Student: A leucine on one of the target's strands touches both CDR1 and CDR2 of this nanobody. What surrounds it?

The target, a DUF4333 domain-containing protein from Streptomyces: MTTRNGHTVSKDKLADTVAERLAATTGQAKPDITCPEALEGKADATTRCTLTAADGSTLGVTVTVSAVDGDNVDFDIKADDTPTPAS

The starting nanobody: QVQLQESGGGSVQAGGSLTLSCAASGYTHALGAMGWFRQAPGKENEGVAAIQLFLGYTTYADSVKGRFTISRDNAKDTVYLRMNSLKPEDTAIYYCASNGNGNLEREYFDYWGQGTQVTVSS

Predicted starting complex, target first:
């Protein structure tokens, strides 16, 4: 179902936004993050993105829309506790 | 809450080596950081080395580059500081610290250990 007034955040824009948030928080360069699908700009919409470290290990990241104010969509970003090692 | 336990401190002659360990217990964040900070008598607390637990980026104070190495275990709840070529100027209380945000600057560290003494004699 598509809302008439909702915005969809493309998977690439979402990944870049999450990377920017993590870079701002860590004070380091943007990390490698991939989101598999677009996210509906609707409160409580959620998706799973993947953060990849330089050693090839990965960490799941849950991104949830926390608020929508016109064109502005706010996100909560929650990383999993435990990474998956590189094989 | 995170609790930090340092070990490995002690006395050594100049030119010697020591390895400090810091074990984190309680809940830790994969995106967090851990680091080592030190305070010598009459000096300010200063950063020595820090590491992002998942992302792996490291930083070192200029005074220890090439001599000290920070690393972490596979579970990413223990970090080590291998200190080689120790100098009397390295004498200090060494504190382990951690945060949940991954920033490596001192002001972003929220949890601190009790400290362990390192003494390097001539």
């Amino acid at each position: 179902m598509t809302t008439r007034n909702g915005h969809t955040v493309s998977k690439d824009k979402l990944a870049d936004t999450v990377a920017e948030r993590l870079a701002a928080t860590t004070g380091q360069a943007k990390p490698d993050i991939t989101c598999p699908e677009a996210l509906e700009g609707k409160a409580d919409a959620t998706t799973r993105c993947t953060l990849t470290a330089a050693d090839g290990s990965t960490l799941g990241v849950t991104v949830t829309v926390s608020a929508v104010d016109g064109d502005n969509v706010d996100f909560d970003i929650k990383a999993d506790d435990t990474p998956t090692p590189a094989s | 809450q995170v609790q930090l336990q340092e070990s490995g401190g002690g006395s050594v002659q100049a030119g010697g080596s020591l390895t400090l360990s810091c074990a984190a217990s309680g809940y830790t964040h994969a995106l967090g950081a851990m680091g080592w900070f030190r305070q010598a008598p009459g000096k300010e607390n200063e950063g020595v080395a820090a590491i992002q637990l998942f992302l792996g980026y490291t930083t070192y104070a200029d005074s220890v580059k090439g001599r000290f190495t920070i690393s972490r275990d596979n579970a990413k709840d223990t970090v080590y500081l291998r200190m080689n070529s120790l100098k009397p100027e390295d004498t200090a209380i060494y504190y382990c610290a951690s945060n949940g945000n991954g920033n490596l600057e001192r002001e972003y560290f929220d949890y601190w250990g009790q400290g362990t003494q390192v003494t390097v004699s001539s």

Tutor: That is Leu59, numbering each chain sequentially, without an antibody scheme. It shares a largely nonpolar patch with target Leu51, Ala53 and Ala79, near a helix ending in Thr25 and Thr26. The structures here are predictions, and every verdict on binding is computed from their interfaces, not measured.

Student: With the starting design as the reference, what does H29S/N101I do? Binder His29 has no steady contact, and Asn101 grazes target Thr25 and Thr26.

Tutor: Predicted affinity decreases, and no reliable pose emerges. Such faint original contacts do not explain why.

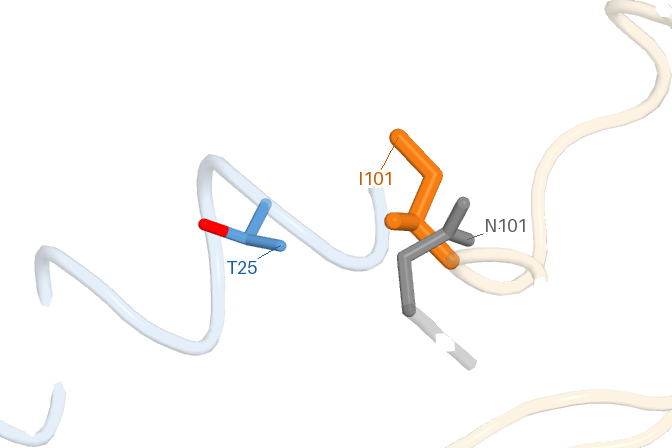
N101I beside target Thr25, with the old side chain gray, the new one orange and target residues blue. These views use one predicted model apiece and draw its polar contacts as dashes; the description keeps to bonds found in a majority of the models.

Student: And T28I/N101I? Binder Thr28 has no consistent partner either.

Tutor: It scores below the reference. Ile28 brushes target Asp81 and Ile101 the two threonines, while binder Asn103 loses its backbone hydrogen bonds to them. Ile101, common to both steps, may disturb CDR3.

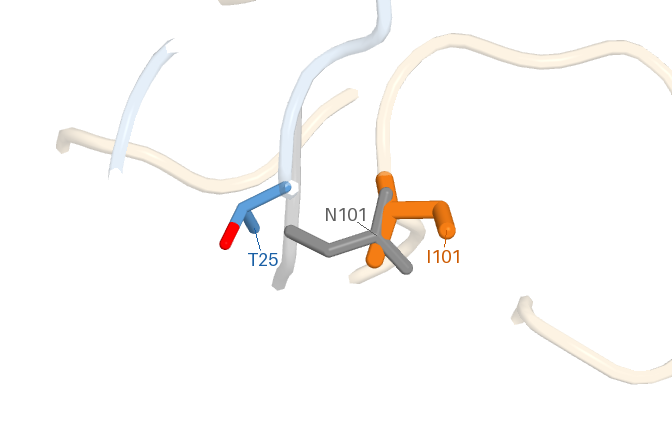
N101I near target Thr25.

Student: F54L/L55F swaps neighbors in CDR2. Phe54 lies across target Leu51, Thr52, Ala53, Ser57, Thr58, Leu59 and Pro83, while Leu55 meets Pro31 and Leu51.

Tutor: Predicted affinity decreases sharply, leaving no trustworthy pose. Composition is unchanged, so the ring's placement probably matters.

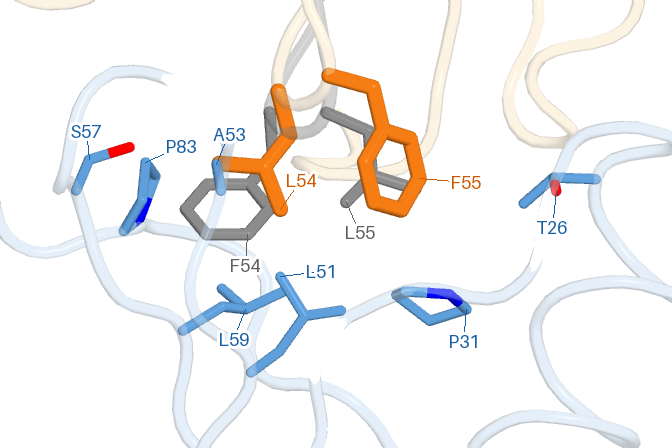
F54L/L55F among target residues including Pro31, Leu51 and Leu59.

Student: What about Y27V/L31E? Binder Tyr27 hydrogen-bonds to target Asp81, and Leu31 rests against target Leu59 and Ala79.

Tutor: The pair scores far below the reference and cannot be placed with confidence. Valine lacks the hydroxyl, and glutamate would bring charge into a nonpolar patch. Either could be costly.

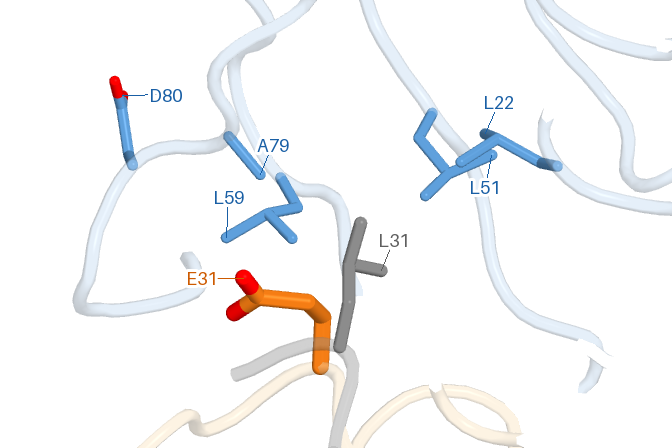
L31E overlaid on the reference pose, near target Leu51, Leu59 and Ala79.

Student: N101R/N103A changes the lightly touching Asn101 along with Asn103, which bonds to the backbone of target Thr25 and Thr26.

Tutor: A large decrease in predicted affinity follows, with no dependable pose. Backbone groups at a helix end often need polar partners, which alanine's side chain cannot supply. Arginine's bulk may contribute too.

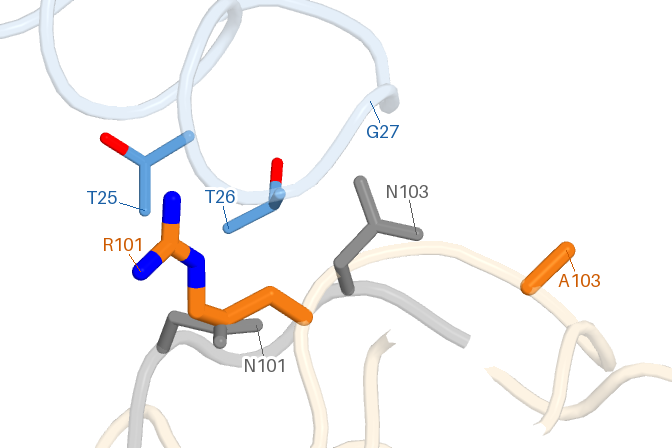
N101R/N103A overlaid on the reference pose, by target Thr25, Thr26 and Gly27.

Student: How does H29S/G100D fare? Neither binder residue touches the target consistently.

Tutor: Predicted affinity increases, and this becomes the reference. Neither new residue gains a steady contact, and binder Leu55 loses target Leu51, so contacts do not explain it. Perhaps the loops hold their shape better.

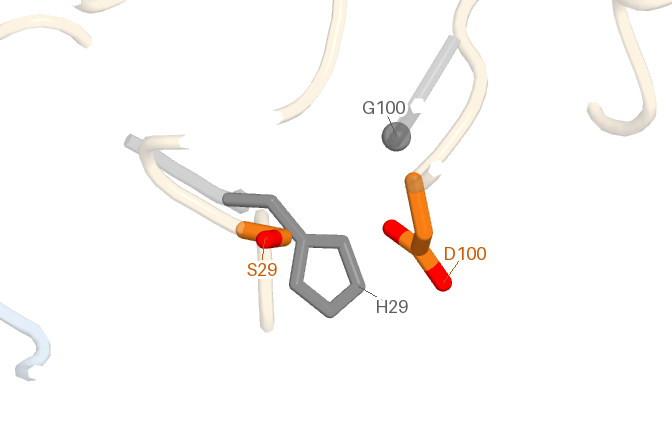
H29S/G100D, with no target residue close enough to draw.

Student: Then T28I/N101V? Binder Thr28 is still unengaged, and Asn101 skims the target threonines.

Tutor: It scores above the reference, so both substitutions are carried forward with Ser29 and Asp100. Ile28 makes no steady contact, and Val101 remains marginal. Valine may fit CDR3 better than the longer isoleucine, though the background also differs.

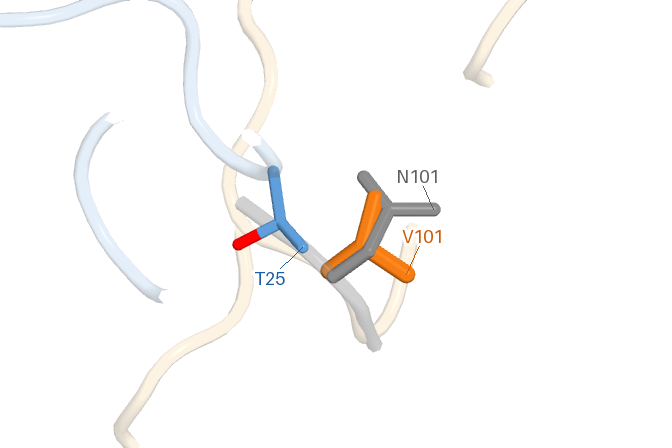
N101V next to target Thr25.

Student: In L31Y/Y57L, the binder's Leu31 starts against target Leu59 and Ala79, and its Tyr57 against target Gln28.

Tutor: Predicted affinity decreases steeply, and the pose becomes uncertain. Tyrosine may be too big for leucine's space, but the loss of the ring at 57 confounds that reading.

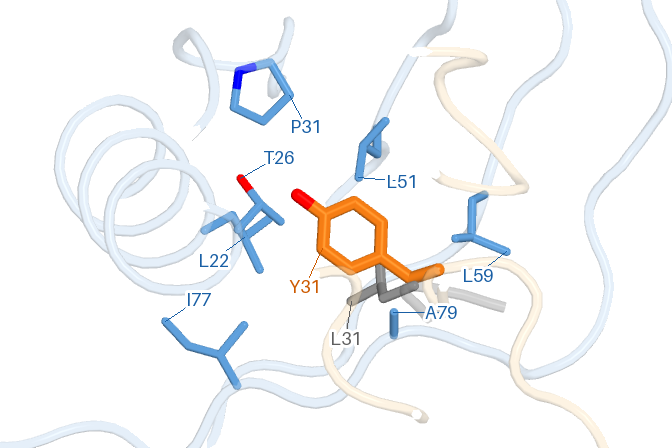
L31Y amid target residues including Leu22, Leu51, Leu59 and Ala79.

Student: What happens with F54D/G102M? Binder Phe54 covers the patch around target Leu59, and Gly102 just reaches target Thr26.

Tutor: This lands far below the reference, without a credible pose. Aspartate would put a small charged group where a broad ring lies, and methionine may crowd the CDR3 turn.

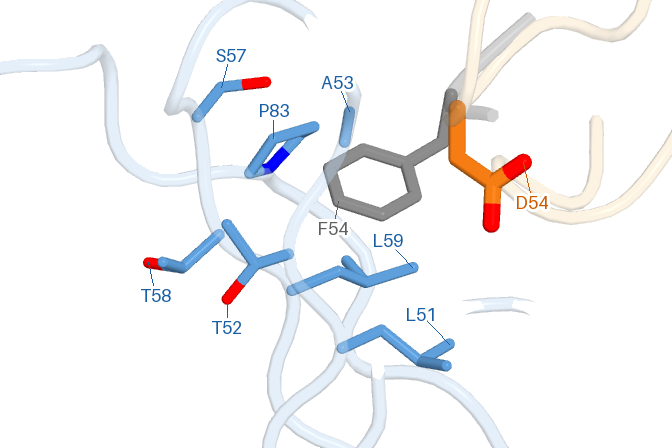
F54D overlaid on the reference pose, by target Leu51, Ala53, Leu59 and Pro83.

Student: And V101N/G102N? Both binder residues only skirt the end of the target helix.

Tutor: Predicted affinity decreases greatly. The pose moves, Asn101 grazes target Thr25, Asn102 grazes Leu22 and Thr25, and binder Asn103 lets go of Thr26. Since Asn101 is the starting residue, suspicion falls more on losing glycine, which permits unusual backbone angles.

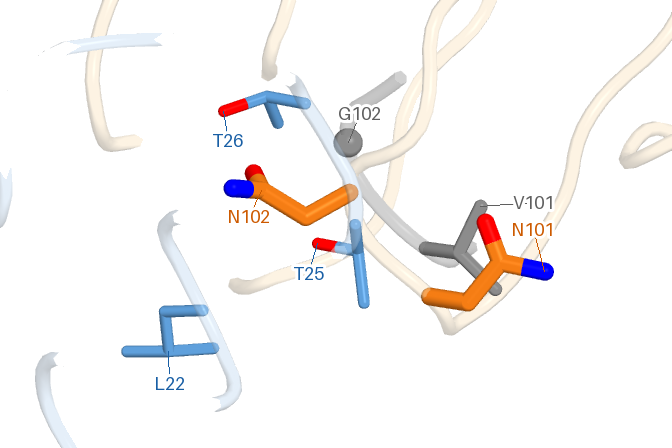
V101N/G102N near target Leu22, Thr25 and Thr26.

Student: L31D/Y57F again involves the binder's contacts with target Leu59, Ala79 and Gln28.

Tutor: It scores well below the reference, and no convincing pose appears. Phenylalanine keeps the ring at 57, so burying aspartate among nonpolar residues seems the likelier problem.

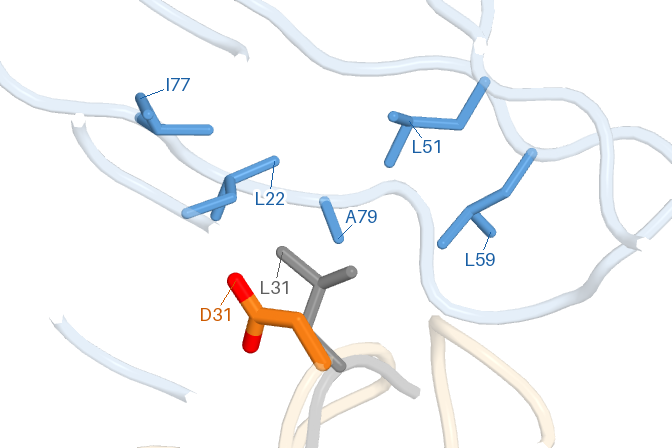
L31D overlaid on the reference pose, near target Leu51, Leu59 and Ala79.

Student: What of Y57D/N103S? Binder Tyr57 leans on target Gln28, and Asn103 holds the helix backbone.

Tutor: Predicted affinity decreases. Asp57 still meets Gln28, now joined by binder Leu104, but Ser103 only brushes target Thr25 and Thr26. Serine is probably too short to keep the hydrogen bonds.

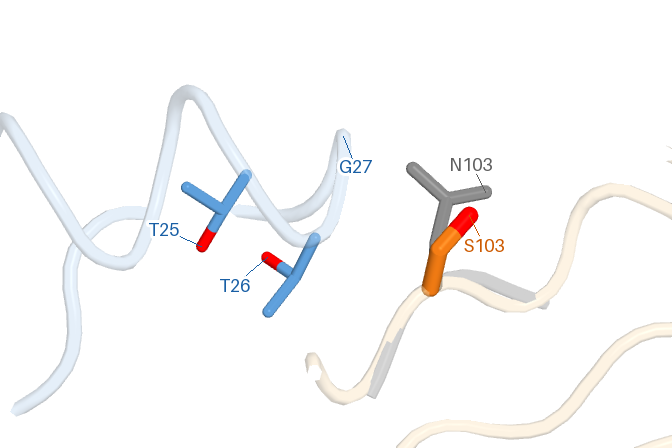
N103S beside target Thr25, Thr26 and Gly27.

Student: L31V/G102N alters binder Leu31, on target Leu59 and Ala79, and Gly102, at the edge of target Thr26.

Tutor: The result is far below the reference, with the nanobody repositioned. Val31 touches target Leu22, Leu51 and Ala79, while Asn102 contacts target Asp76 and hydrogen-bonds to Arg21 and the Ile77 backbone. Binder Tyr57 gains target Ala29 and binder Leu104 gains Arg21, but Asn103 loses the helix. The new contacts apparently cannot make up for the original arrangement.

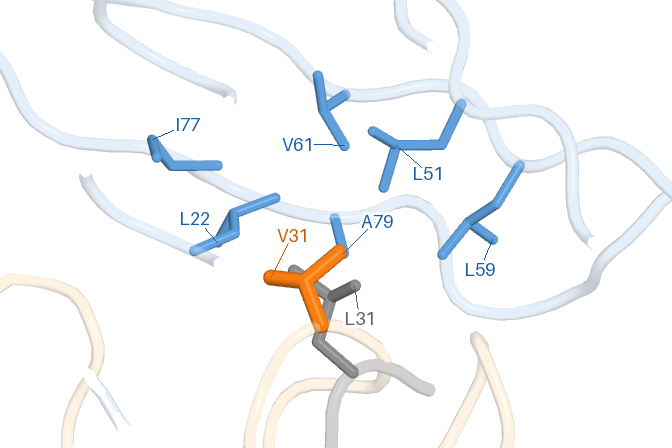
L31V among target residues including Leu22, Leu51 and Ala79.

Student: How about G102Y/L104D? Binder Gly102 and Leu104 lightly touch target Thr26, and Leu104 also skims Gln28.

Tutor: There is a heavy decrease in predicted affinity, and the placement is unreliable. The turn may lack room for tyrosine, although the added charge could also matter.

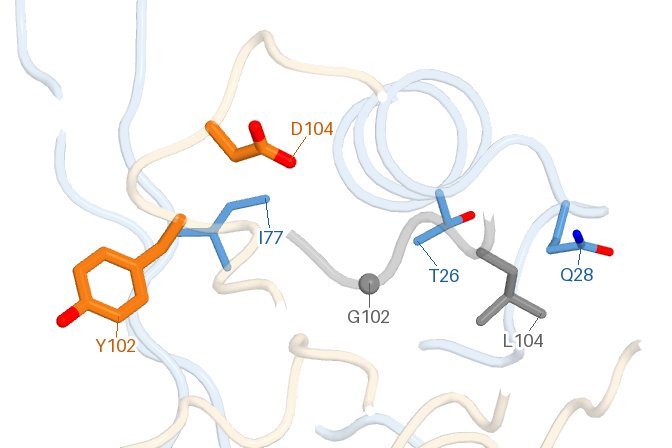
G102Y/L104D overlaid on the reference pose, near target Thr26, Gln28 and Ile77.

Student: F54L/N103Q keeps similar chemistry at the binder's contacts with the strand patch and the helix backbone. What follows?

Tutor: It scores far below the reference. Leu54 retains target Leu51, Ala53, Leu59 and Pro83 but misses Ser57 and Thr58. Gln103 touches target Thr26 yet hydrogen-bonds only to Thr25. Binder Tyr27 and the Ala30 backbone gain hydrogen bonds to target Asp81, apparently too little to offset the poorer fit.

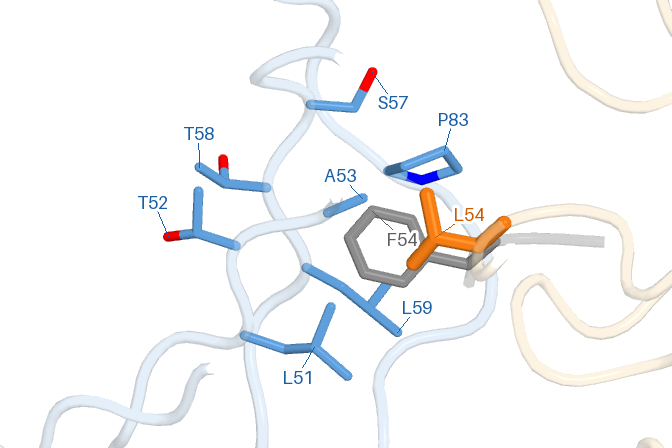
F54L against target residues including Leu51, Ser57, Thr58 and Leu59.

Student: And Y57M/L104Y? Binder Tyr57 sits against target Gln28, while Leu104 only grazes it and Thr26.

Tutor: Predicted affinity decreases. Met57 contacts target Gln28 and Ala29, Tyr104 settles on Gln28, and binder Tyr27 touches target Asp81. These added contacts leave the decrease unexplained.

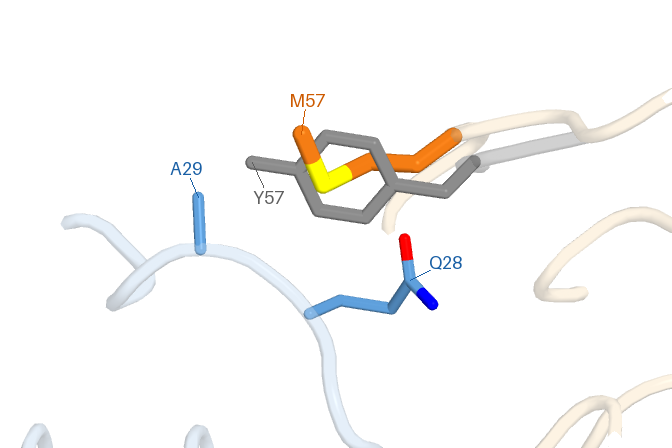
Y57M beside target Gln28 and Ala29.

Student: Which design comes out best overall?

Tutor: The one with T28I/H29S/G100D/N101V. It scores far above the start and has a confidently predicted interface.

Its sequence: QVQLQESGGGSVQAGGSLTLSCAASGYISALGAMGWFRQAPGKENEGVAAIQLFLGYTTYADSVKGRFTISRDNAKDTVYLRMNSLKPEDTAIYYCASNDVGNLEREYFDYWGQGTQVTVSS

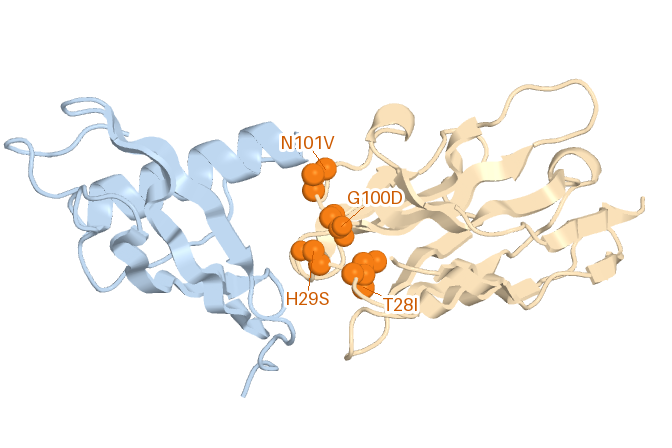
The whole final complex, with the target pale blue, the binder pale orange and the changed side chains as orange spheres.

Student: So what does this target want from a binder?

Tutor: The predictions favor a broad aromatic ring at binder 54, over target Leu51, Ala53 and Leu59, and leucine at 31, against target Leu59 and Ala79. They favor asparagine at 103 for the backbone of target Thr25 and Thr26, with glycine at 102. Around that core, binder Ala30 meets target Leu59, Leu55 meets Pro31, Tyr57 meets Gln28, and framework Lys76 meets Pro83. Binder Tyr27's bond to target Asp81 is absent from the final design, so it looks dispensable.

They disfavor charge at binder 31 or 54, resizing 31, 54 or 103, and adding a side chain at 102. The gains come from loop positions with little or no target contact. Because every step pairs two substitutions, each single-position preference remains an inference.